The chemical problem at this site was to cover a face of β-strands where nonpolar and polar side chains lie side by side, bordered by loops rich in acidic residues. A binder had to bury the greasy parts without stranding polar groups that would otherwise be satisfied by water. The target was a type III secretion system chaperone from Gammaproteobacteria.

Target sequence: MFRILQRNPKERYILKVSSHYFSFLLSTIGGYDRMSYKQNVEENLQHFAESIGLGELSLNEHDACGLCFDDTLIVNMEYLEEDEALVFVSSVKPMDAHDDAKTSLYEKLLSLNLQHHSMQGAFNALNHDKSEVLLIRSMLASSDYGNFESTLEKFVNTLEWVISEVDNTESDGTAAPKESGPKTPPTAPGGPGDMGMMV

The starting design was a 75-residue helical minibinder that met the site mainly through its third and fourth helices.

Starting sequence: MRSMEEYVKEIEEIVKTYDPEEATEKIIEAYKEFKSQNPSAEELFKLRQIIFKILMRNPNFKEQAAYVWLFLIRL

Predicted complex (target, then binder):
Amino acid sequence: MFRILQRNPKERYILKVSSHYFSFLLSTIGGYDRMSYKQNVEENLQHFAESIGLGELSLNEHDACGLCFDDTLIVNMEYLEEDEALVFVSSVKPMDAHDDAKTSLYEKLLSLNLQHHSMQGAFNALNHDKSEVLLIRSMLASSDYGNFESTLEKFVNTLEWVISEVDNTESDGTAAPKESGPKTPPTAPGGPGDMGMMV
Amino acid sequence: MRSMEEYVKEIEEIVKTYDPEEATEKIIEAYKEFKSQNPSAEELFKLRQIIFKILMRNPNFKEQAAYVWLFLIRL
């Protein structure tokens, strides 16, 4: 992919054949793109909101958007302009500062991260002060709606599965996240704020 | 020391009293004060979830909910 070509004499044949290719590059640099990646994210969010009967769903002035599934599962999204990415972030569980169970939990989380089929592109991490386990997934901001909807569904399913795995040390580990989707319509920013219990 | 319930009441009053920009700043400062009391991680988690719900159910503040949550989790 040659988004910006270095002036290289060895590439004269490519430049000559690709006159329309240079027009495309100039359009990208000059902002001739018909749809920005941020606008694509906004359209996917609105499409999703319409498909499940939520009023409007959009990024705020800080490029963030939030959903709540089953009155308990907060899923926050952040558009990262510099990375051209949409990032999903949710809490898996709080972590106490006590160290007795902490090492075992870290080992469990690292082991889960290796289970690519079950994690479906998400990964576990600690927040800055190690007080919380987060589930994180990144995707391209340019993704079409089908990929967006599929990624969100997988993220919610993985979140439920990881919470269960972390809360149940006797799980046999044979249950993969199910592709069930949201159990109840999520609550959008800007819609009625009737939320179930978070605890 | 102030209880989580006292912080929740304060935050509910903040969203009734201030515009979204000023309210956001005051909510963050209230959360920082609660955190400085060395509460459990469970209590911090619960307060963040409650803050998210308060913001989501207020028409003037729904757009701030994700940003505030992300800001607080990164402190």
């Amino acid at each position: 992919m040659f988004r910006i070509l270095q002036r290289n004499p060895k590439e004269r044949y490519i430049l000559k054949v690709s006159s329309h290719y240079f027009s495309f590059l100039l359009s990208t640099i000059g902002g001739y793109d018909r749809m920005s990646y941020k606008q694509n994210v906004e359209e996917n969010l609105q499409h999703f909101a319409e498909s499940i009967g939520l009023g409007e769903l959009s990024l705020n002035e800080h490029d963030a958007c939030g959903l709540c599934f089953d009155d308990t599962l907060i899923v926050n999204m952040e558009y990262l302009e510099e990375d051209e990415a949409l990032v999903f972030v949710s809490s898996v569980k709080p972590m106490d500062a006590h160290d007795d169970a902490k090492t075992s939990l870290y080992e469990k989380l690292l082991s889960l991260n290796l289970q690519h089929h079950s994690m479906q592109g998400a990964f576990n991490a600690l927040n800055h002060d190690k007080s919380e386990v987060l589930l994180i997934r990144s995707m391209l901001a340019s993704s079409d709606y089908g990929n967006f909807e599929s990624t969100l569904e997988k993220f919610v399913n993985t979140l439920e599965w990881v919470i269960s795995e972390v809360d149940n040390t006797e799980s046999d580990g044979t249950a993969a996240p199910k592709e069930s989707g949201p159990k109840t319509p999520p609550t959008a920013p800007g819609g009625p704020g009737d939320m179930g219990m978070m605890v | 020391m102030r209880s989580m319930e006292e912080y929740v009441k304060e935050i509910e009053e903040i969203v009734k009293t201030y515009d979204p920009e000023e309210a956001t700043e005051k909510i963050i400062e209230a959360y920082k004060e609660f955190k400085s009391q060395n509460p459990s991680a469970e209590e911090l988690f619960k307060l963040r979830q409650i803050i998210f719900k308060i913001l989501m159910r207020n028409p003037n503040f729904k757009e701030q909910a994700a940003y505030v949550w992300l800001f607080l989790i990164r402190l």

All structures and shifts in binding described here were computed, not measured. Each round altered the working design, meaning the best one so far, and was judged against it.

## Round 1: K62E

Once K62E was made, the binder was predicted to grip the target far more loosely. K62, on helix 4, had rested against P189 and G190 in the target's C-terminal tail, and the variant could not be placed reliably. Reversing a charge near an acidic site may have been the trouble. The change was dropped.

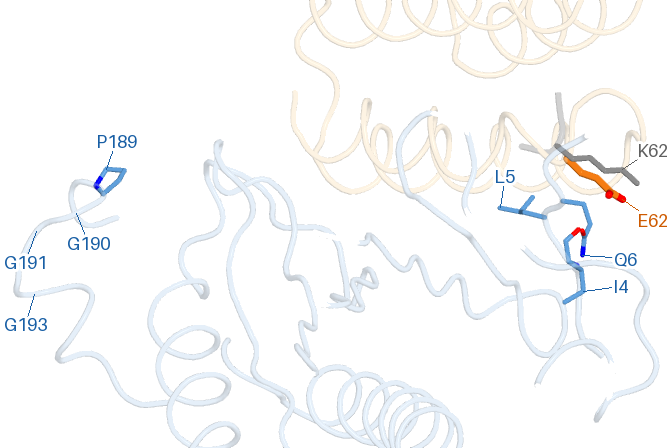
K62E near target P189 and G190, with the old side chain gray, the new one orange and target residues blue. These views use one predicted model apiece and draw its polar contacts as dashes; the text follows the consensus of the predictions, so the two can differ.

## Round 2: R48K and Q49V

The R48K and Q49V variant bound much worse, by prediction, and was discarded. On helix 3, R48 had formed a salt bridge with target E132, while Q49 had lain against target I74. No dependable binding arrangement emerged. Lysine lacks arginine's reach and valine fits helices poorly, but neither change could be blamed alone.

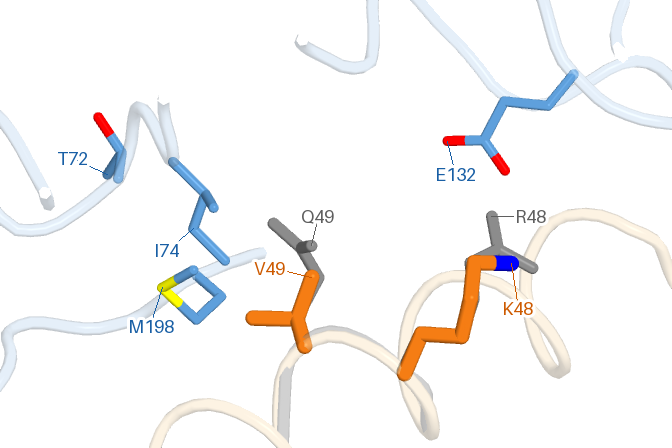
R48K and Q49V near target E132 and I74, with the variant laid onto the earlier design's pose.

## Round 3: L70H

L70H sharply weakened predicted binding and was not kept. L70, on helix 4, had sat against target N76, E78 and V89; with histidine, the binder's placement became uncertain. Despite two polar neighbours, this spot seemed to need leucine's particular nonpolar shape.

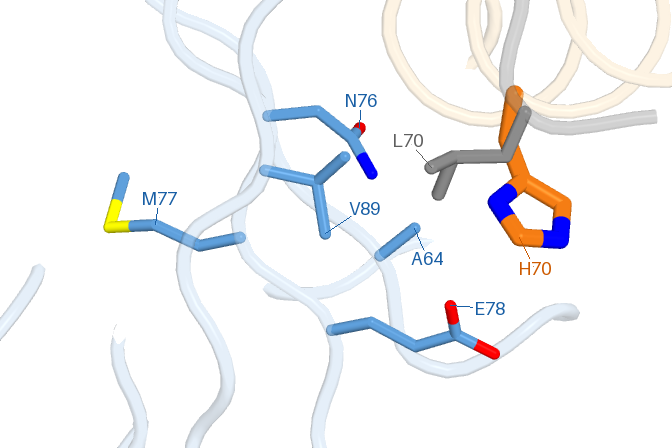
L70H among target N76, E78 and V89.

## Round 4: R74Q

As for R74Q, it was modelled to bind far more loosely and was set aside. The binder's R74, on helix 4, had made a salt bridge with target E78, whereas glutamine only grazed target H128. Losing that charge pair was the likely cost.

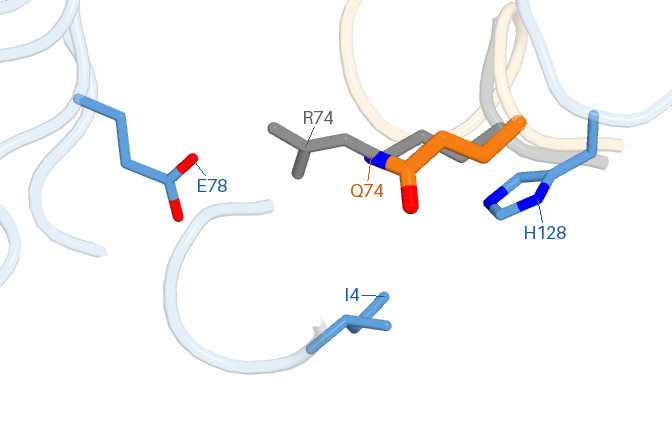
R74Q with target E78 and H128.

## Round 5: K62Q

All told, the K62Q variant was expected to bind more weakly, so lysine stayed. Glutamine gave up the contacts with target P189 and G190 and found no lasting replacement. A neutral residue cost less than round 1's acidic one, suggesting that positive charge helped here.

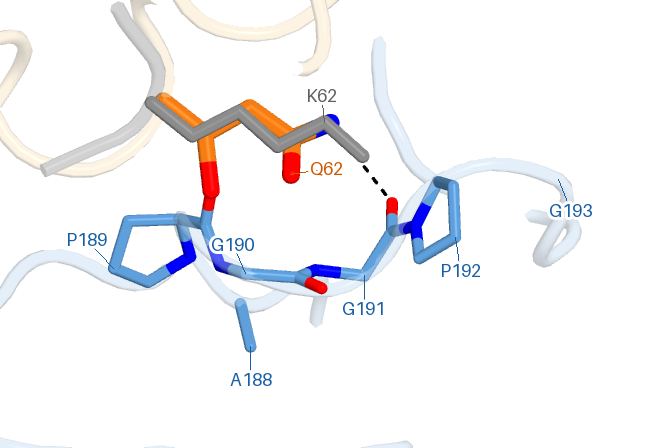
K62Q beside target P189 and G190.

## Round 6: F52W

With F52W in place, the binder was predicted to grip more tightly. F52, on helix 3, had covered target G66 and I74. Tryptophan kept both, reached L67 and C68, and hydrogen-bonded to N76. Its broad ring, with an NH donor, plausibly suited a nonpolar patch with a polar edge. This became the working design.

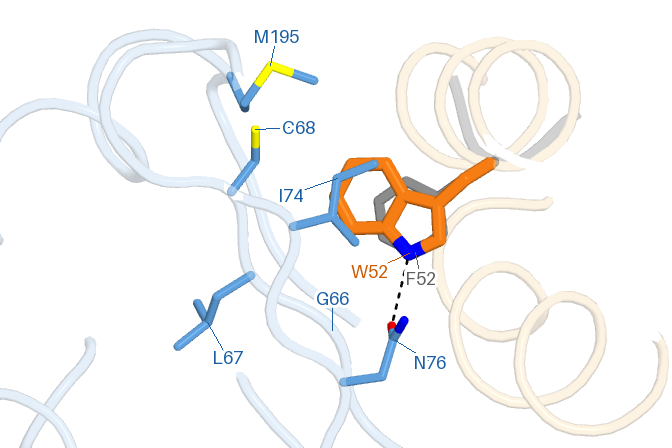
F52W against target G66, L67, C68, I74 and N76.

## Round 7: E63V

The E63V variant was computed to bind worse and was dropped. On helix 4, valine preserved E63's backbone hydrogen bond to target N60 and added packing against it. Elsewhere, binder E42 lost touch with target P94, but the contacts offered no clear explanation.

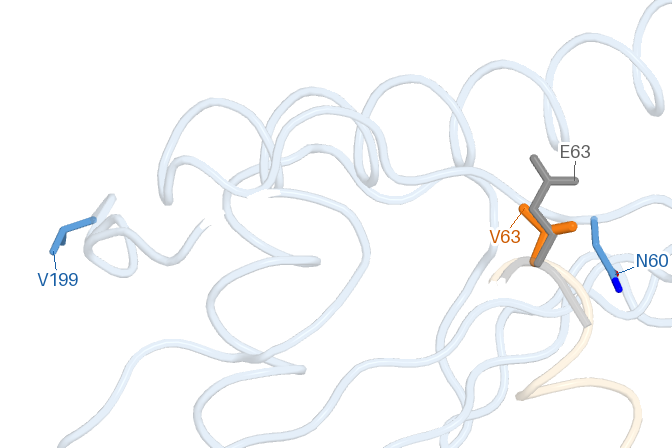
E63V next to target N60.

## Round 8: L70I

L70I greatly weakened modelled binding, so leucine remained. Isoleucine touched the same target residues, N76, E78 and V89, although binder M56 lost a contact with target G66. Branching next to the backbone may have disturbed the helix or its fit. Together with round 3, this suggested that shape mattered beyond hydrophobicity.

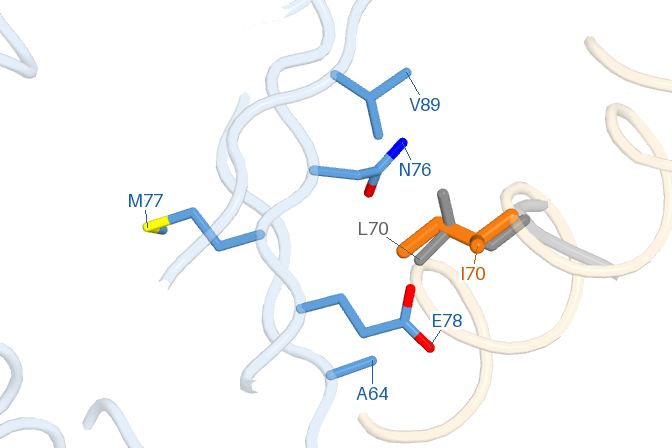
L70I among target N76, E78 and V89.

## Round 9: F61H

For F61H, the prediction was tighter binding, and the change was carried forward. Neither residue at this binder loop position made steady contact with the target, and binder A41 lost a backbone hydrogen bond to target D96. The contacts left the gain unexplained.

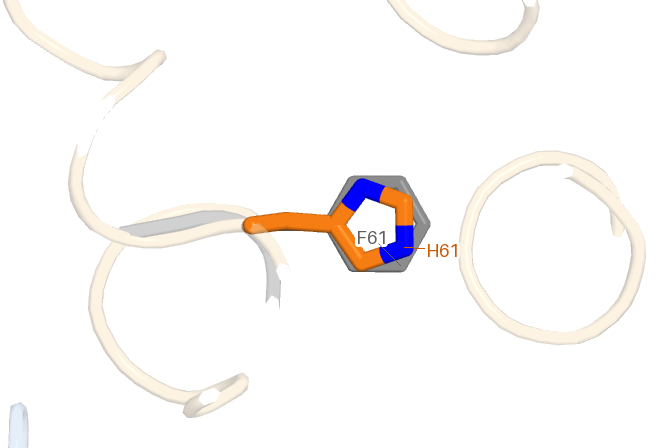
F61H, with no target residue close enough to be drawn.

## Round 10: K9E

Overall, the K9E variant was predicted to bind about as before and was not adopted. Neither side chain at this helix 1 position engaged the target, which probably made the charge reversal harmless. The hydrogen bond from binder A41 to target D96 returned without evident benefit.

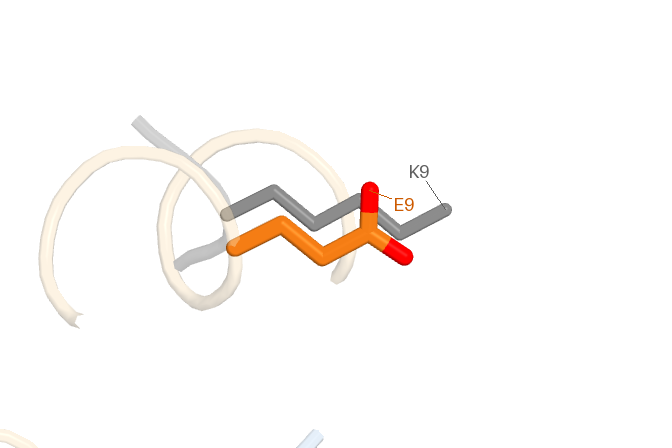
K9E, with no target residue near enough to be shown.

## Round 11: W52F and E63N

Once W52F and E63N were made, the binder was expected to grip about as tightly as the working design, which was retained. Phenylalanine gave up target L67, C68 and the hydrogen bond to N76, while asparagine kept the backbone bond to target N60. Undoing round 6 thus showed no clear cost. E63N may have compensated, or tryptophan may have mattered less after F61H; the pair could not settle this.

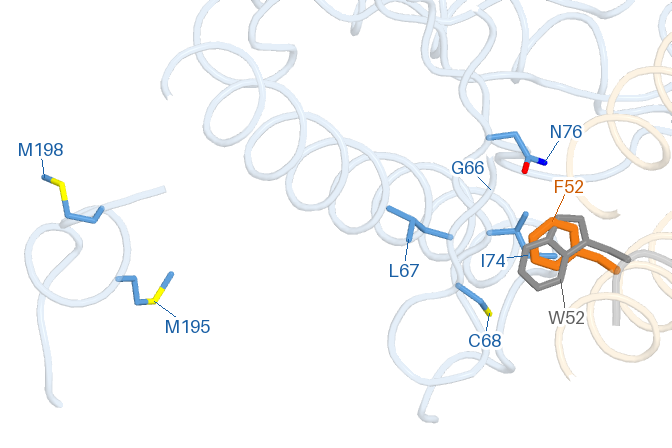
W52F against target G66, L67, C68, I74 and N76.

## Round 12: F45S and K53F

The F45S and K53F variant bound better, according to the prediction, and became the working design. Both positions lay on helix 3. F45 had touched target S91 and P94; serine kept P94 and gained a hydrogen bond to E132. K53 had leaned on M195 and M198 in the target's tail, whereas phenylalanine settled on C68 and I74 in the strands. A small donor beside an acid and a ring on a nonpolar patch both made chemical sense, but neither was tried alone.

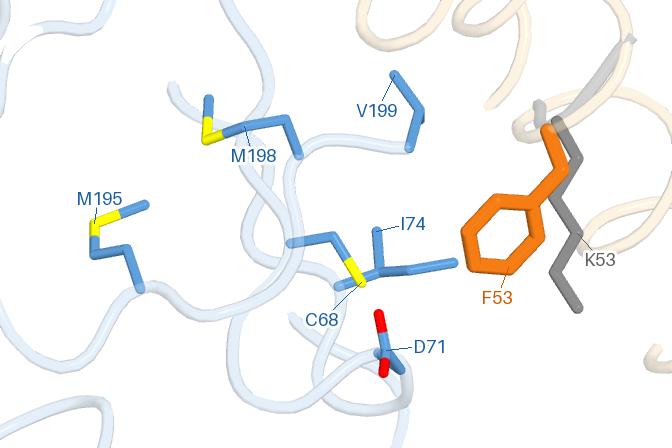
K53F near target C68, I74, M195 and M198.

## Round 13: R57S

R57S left predicted binding essentially unchanged and was not kept. Neither arginine nor serine at this helix 3 position had a persistent target partner, so there was apparently little to lose.

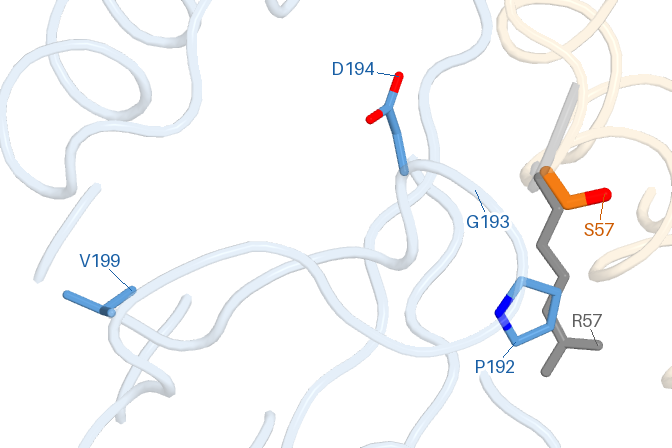
R57S near target P192, G193, D194 and V199.

## Round 14: Q64N

As for Q64N, it was modelled to bind much like the working design, and glutamine stayed. Q64, on helix 4, had hydrogen-bonded to target N60 and E61. The shorter asparagine reached only N60, suggesting that the second bond contributed little.

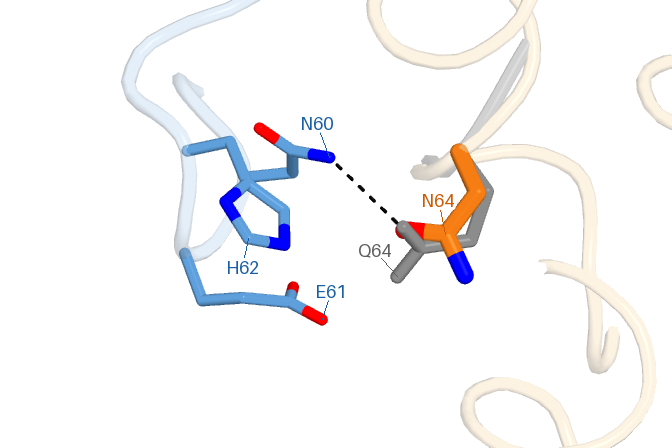
Q64N beside target N60, E61 and H62.

## Round 15: E63I

On balance, the E63I variant was computed to bind about equally and was passed over. Isoleucine kept the backbone hydrogen bond to target N60 and added packing on L59 and N60, for no gain. Its tolerance meant that neither branching nor lost charge alone accounted for valine's result in round 7.

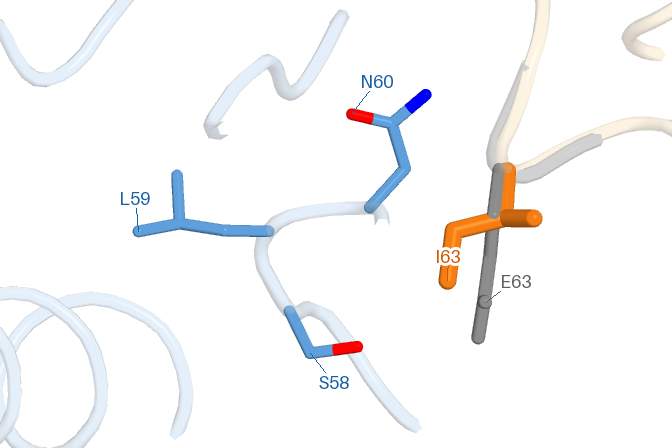
E63I against target S58, L59 and N60.

## Round 16: R74I

With R74I, the binder was predicted to grip more loosely, so arginine was retained. The salt bridge to target E78 vanished, and isoleucine merely brushed target H128. Polar and nonpolar replacements had now both cost predicted binding, pointing to the charge pair as what mattered.

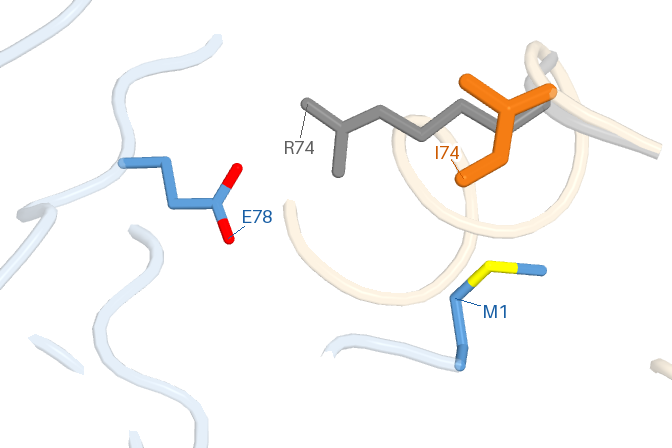
R74I with target E78 and M1.

## Round 17: M56R and Q64D

The M56R and Q64D variant was expected to bind about equally and was not adopted. M56, on helix 3, had touched target V199; arginine lay against M198 and V199 and hydrogen-bonded to the backbones of G66 and V199. Aspartate kept the bond to target N60 but put a negative charge near target E61, and binder W69 lost contact with target S90. Gains and losses may have cancelled, or both changes may have mattered little.

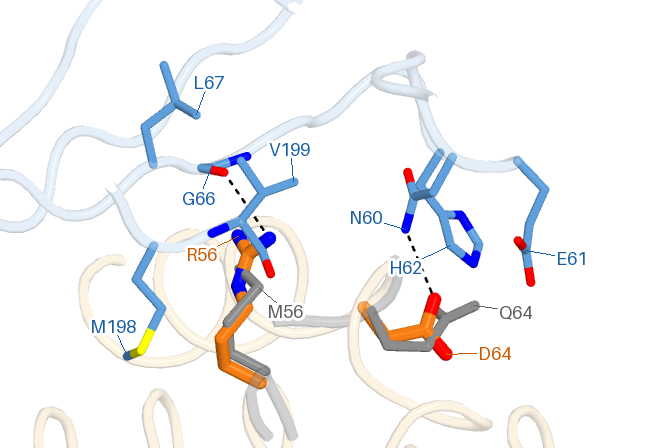
M56R and Q64D near target N60, E61, G66, M198 and V199.

## The resulting design

The best design overall came from round 12 and carried F45S, F52W, K53F and F61H. It was predicted to bind far better than the starting design, with a confidently modelled interface.

Final sequence: MRSMEEYVKEIEEIVKTYDPEEATEKIIEAYKEFKSQNPSAEELSKLRQIIWFILMRNPNHKEQAAYVWLFLIRL

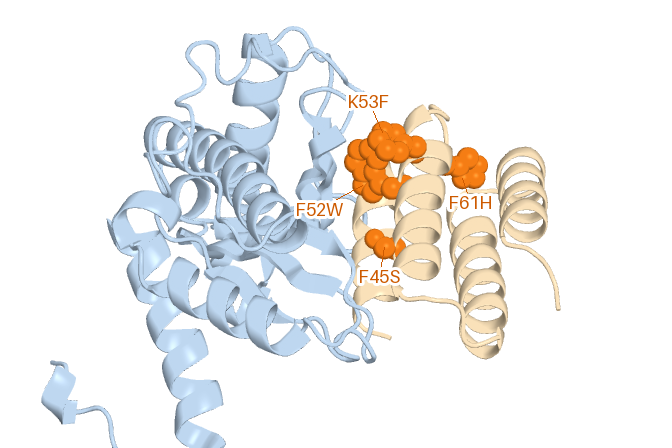
The final complex, with the target pale blue, the binder pale orange and side chains that differ from the start as orange spheres.

## What the target wants

The predictions favored nonpolar cover over the target's strands, bordered by partners for its acids. On helix 4, they favored leucine at 70, against target N76, E78 and V89, and arginine at 74, paired with target E78. Binder A66, Y67, W69 and I73 completed that face but were never varied, nor was K35, which paired with target D129.

On helix 3, they favored aromatic rings at 52 and 53 over the patch around target C68 and I74, with R48 and a small hydrogen-bond donor at 45 facing target E132. Support for S45 and F53 was joint, as was that for R48 and Q49, and tryptophan's edge at 52 was not confirmed when reversed alongside E63N. Histidine at binder 61 was preferred for reasons unknown.

The predictions argued against histidine or isoleucine at binder 70, removing the positive charge at 62 or 74, valine at 63, and R48K combined with Q49V. Binder positions 9, 57 and 64 tolerated the changes tried, and extra contacts from 56 or 63 brought no predicted gain.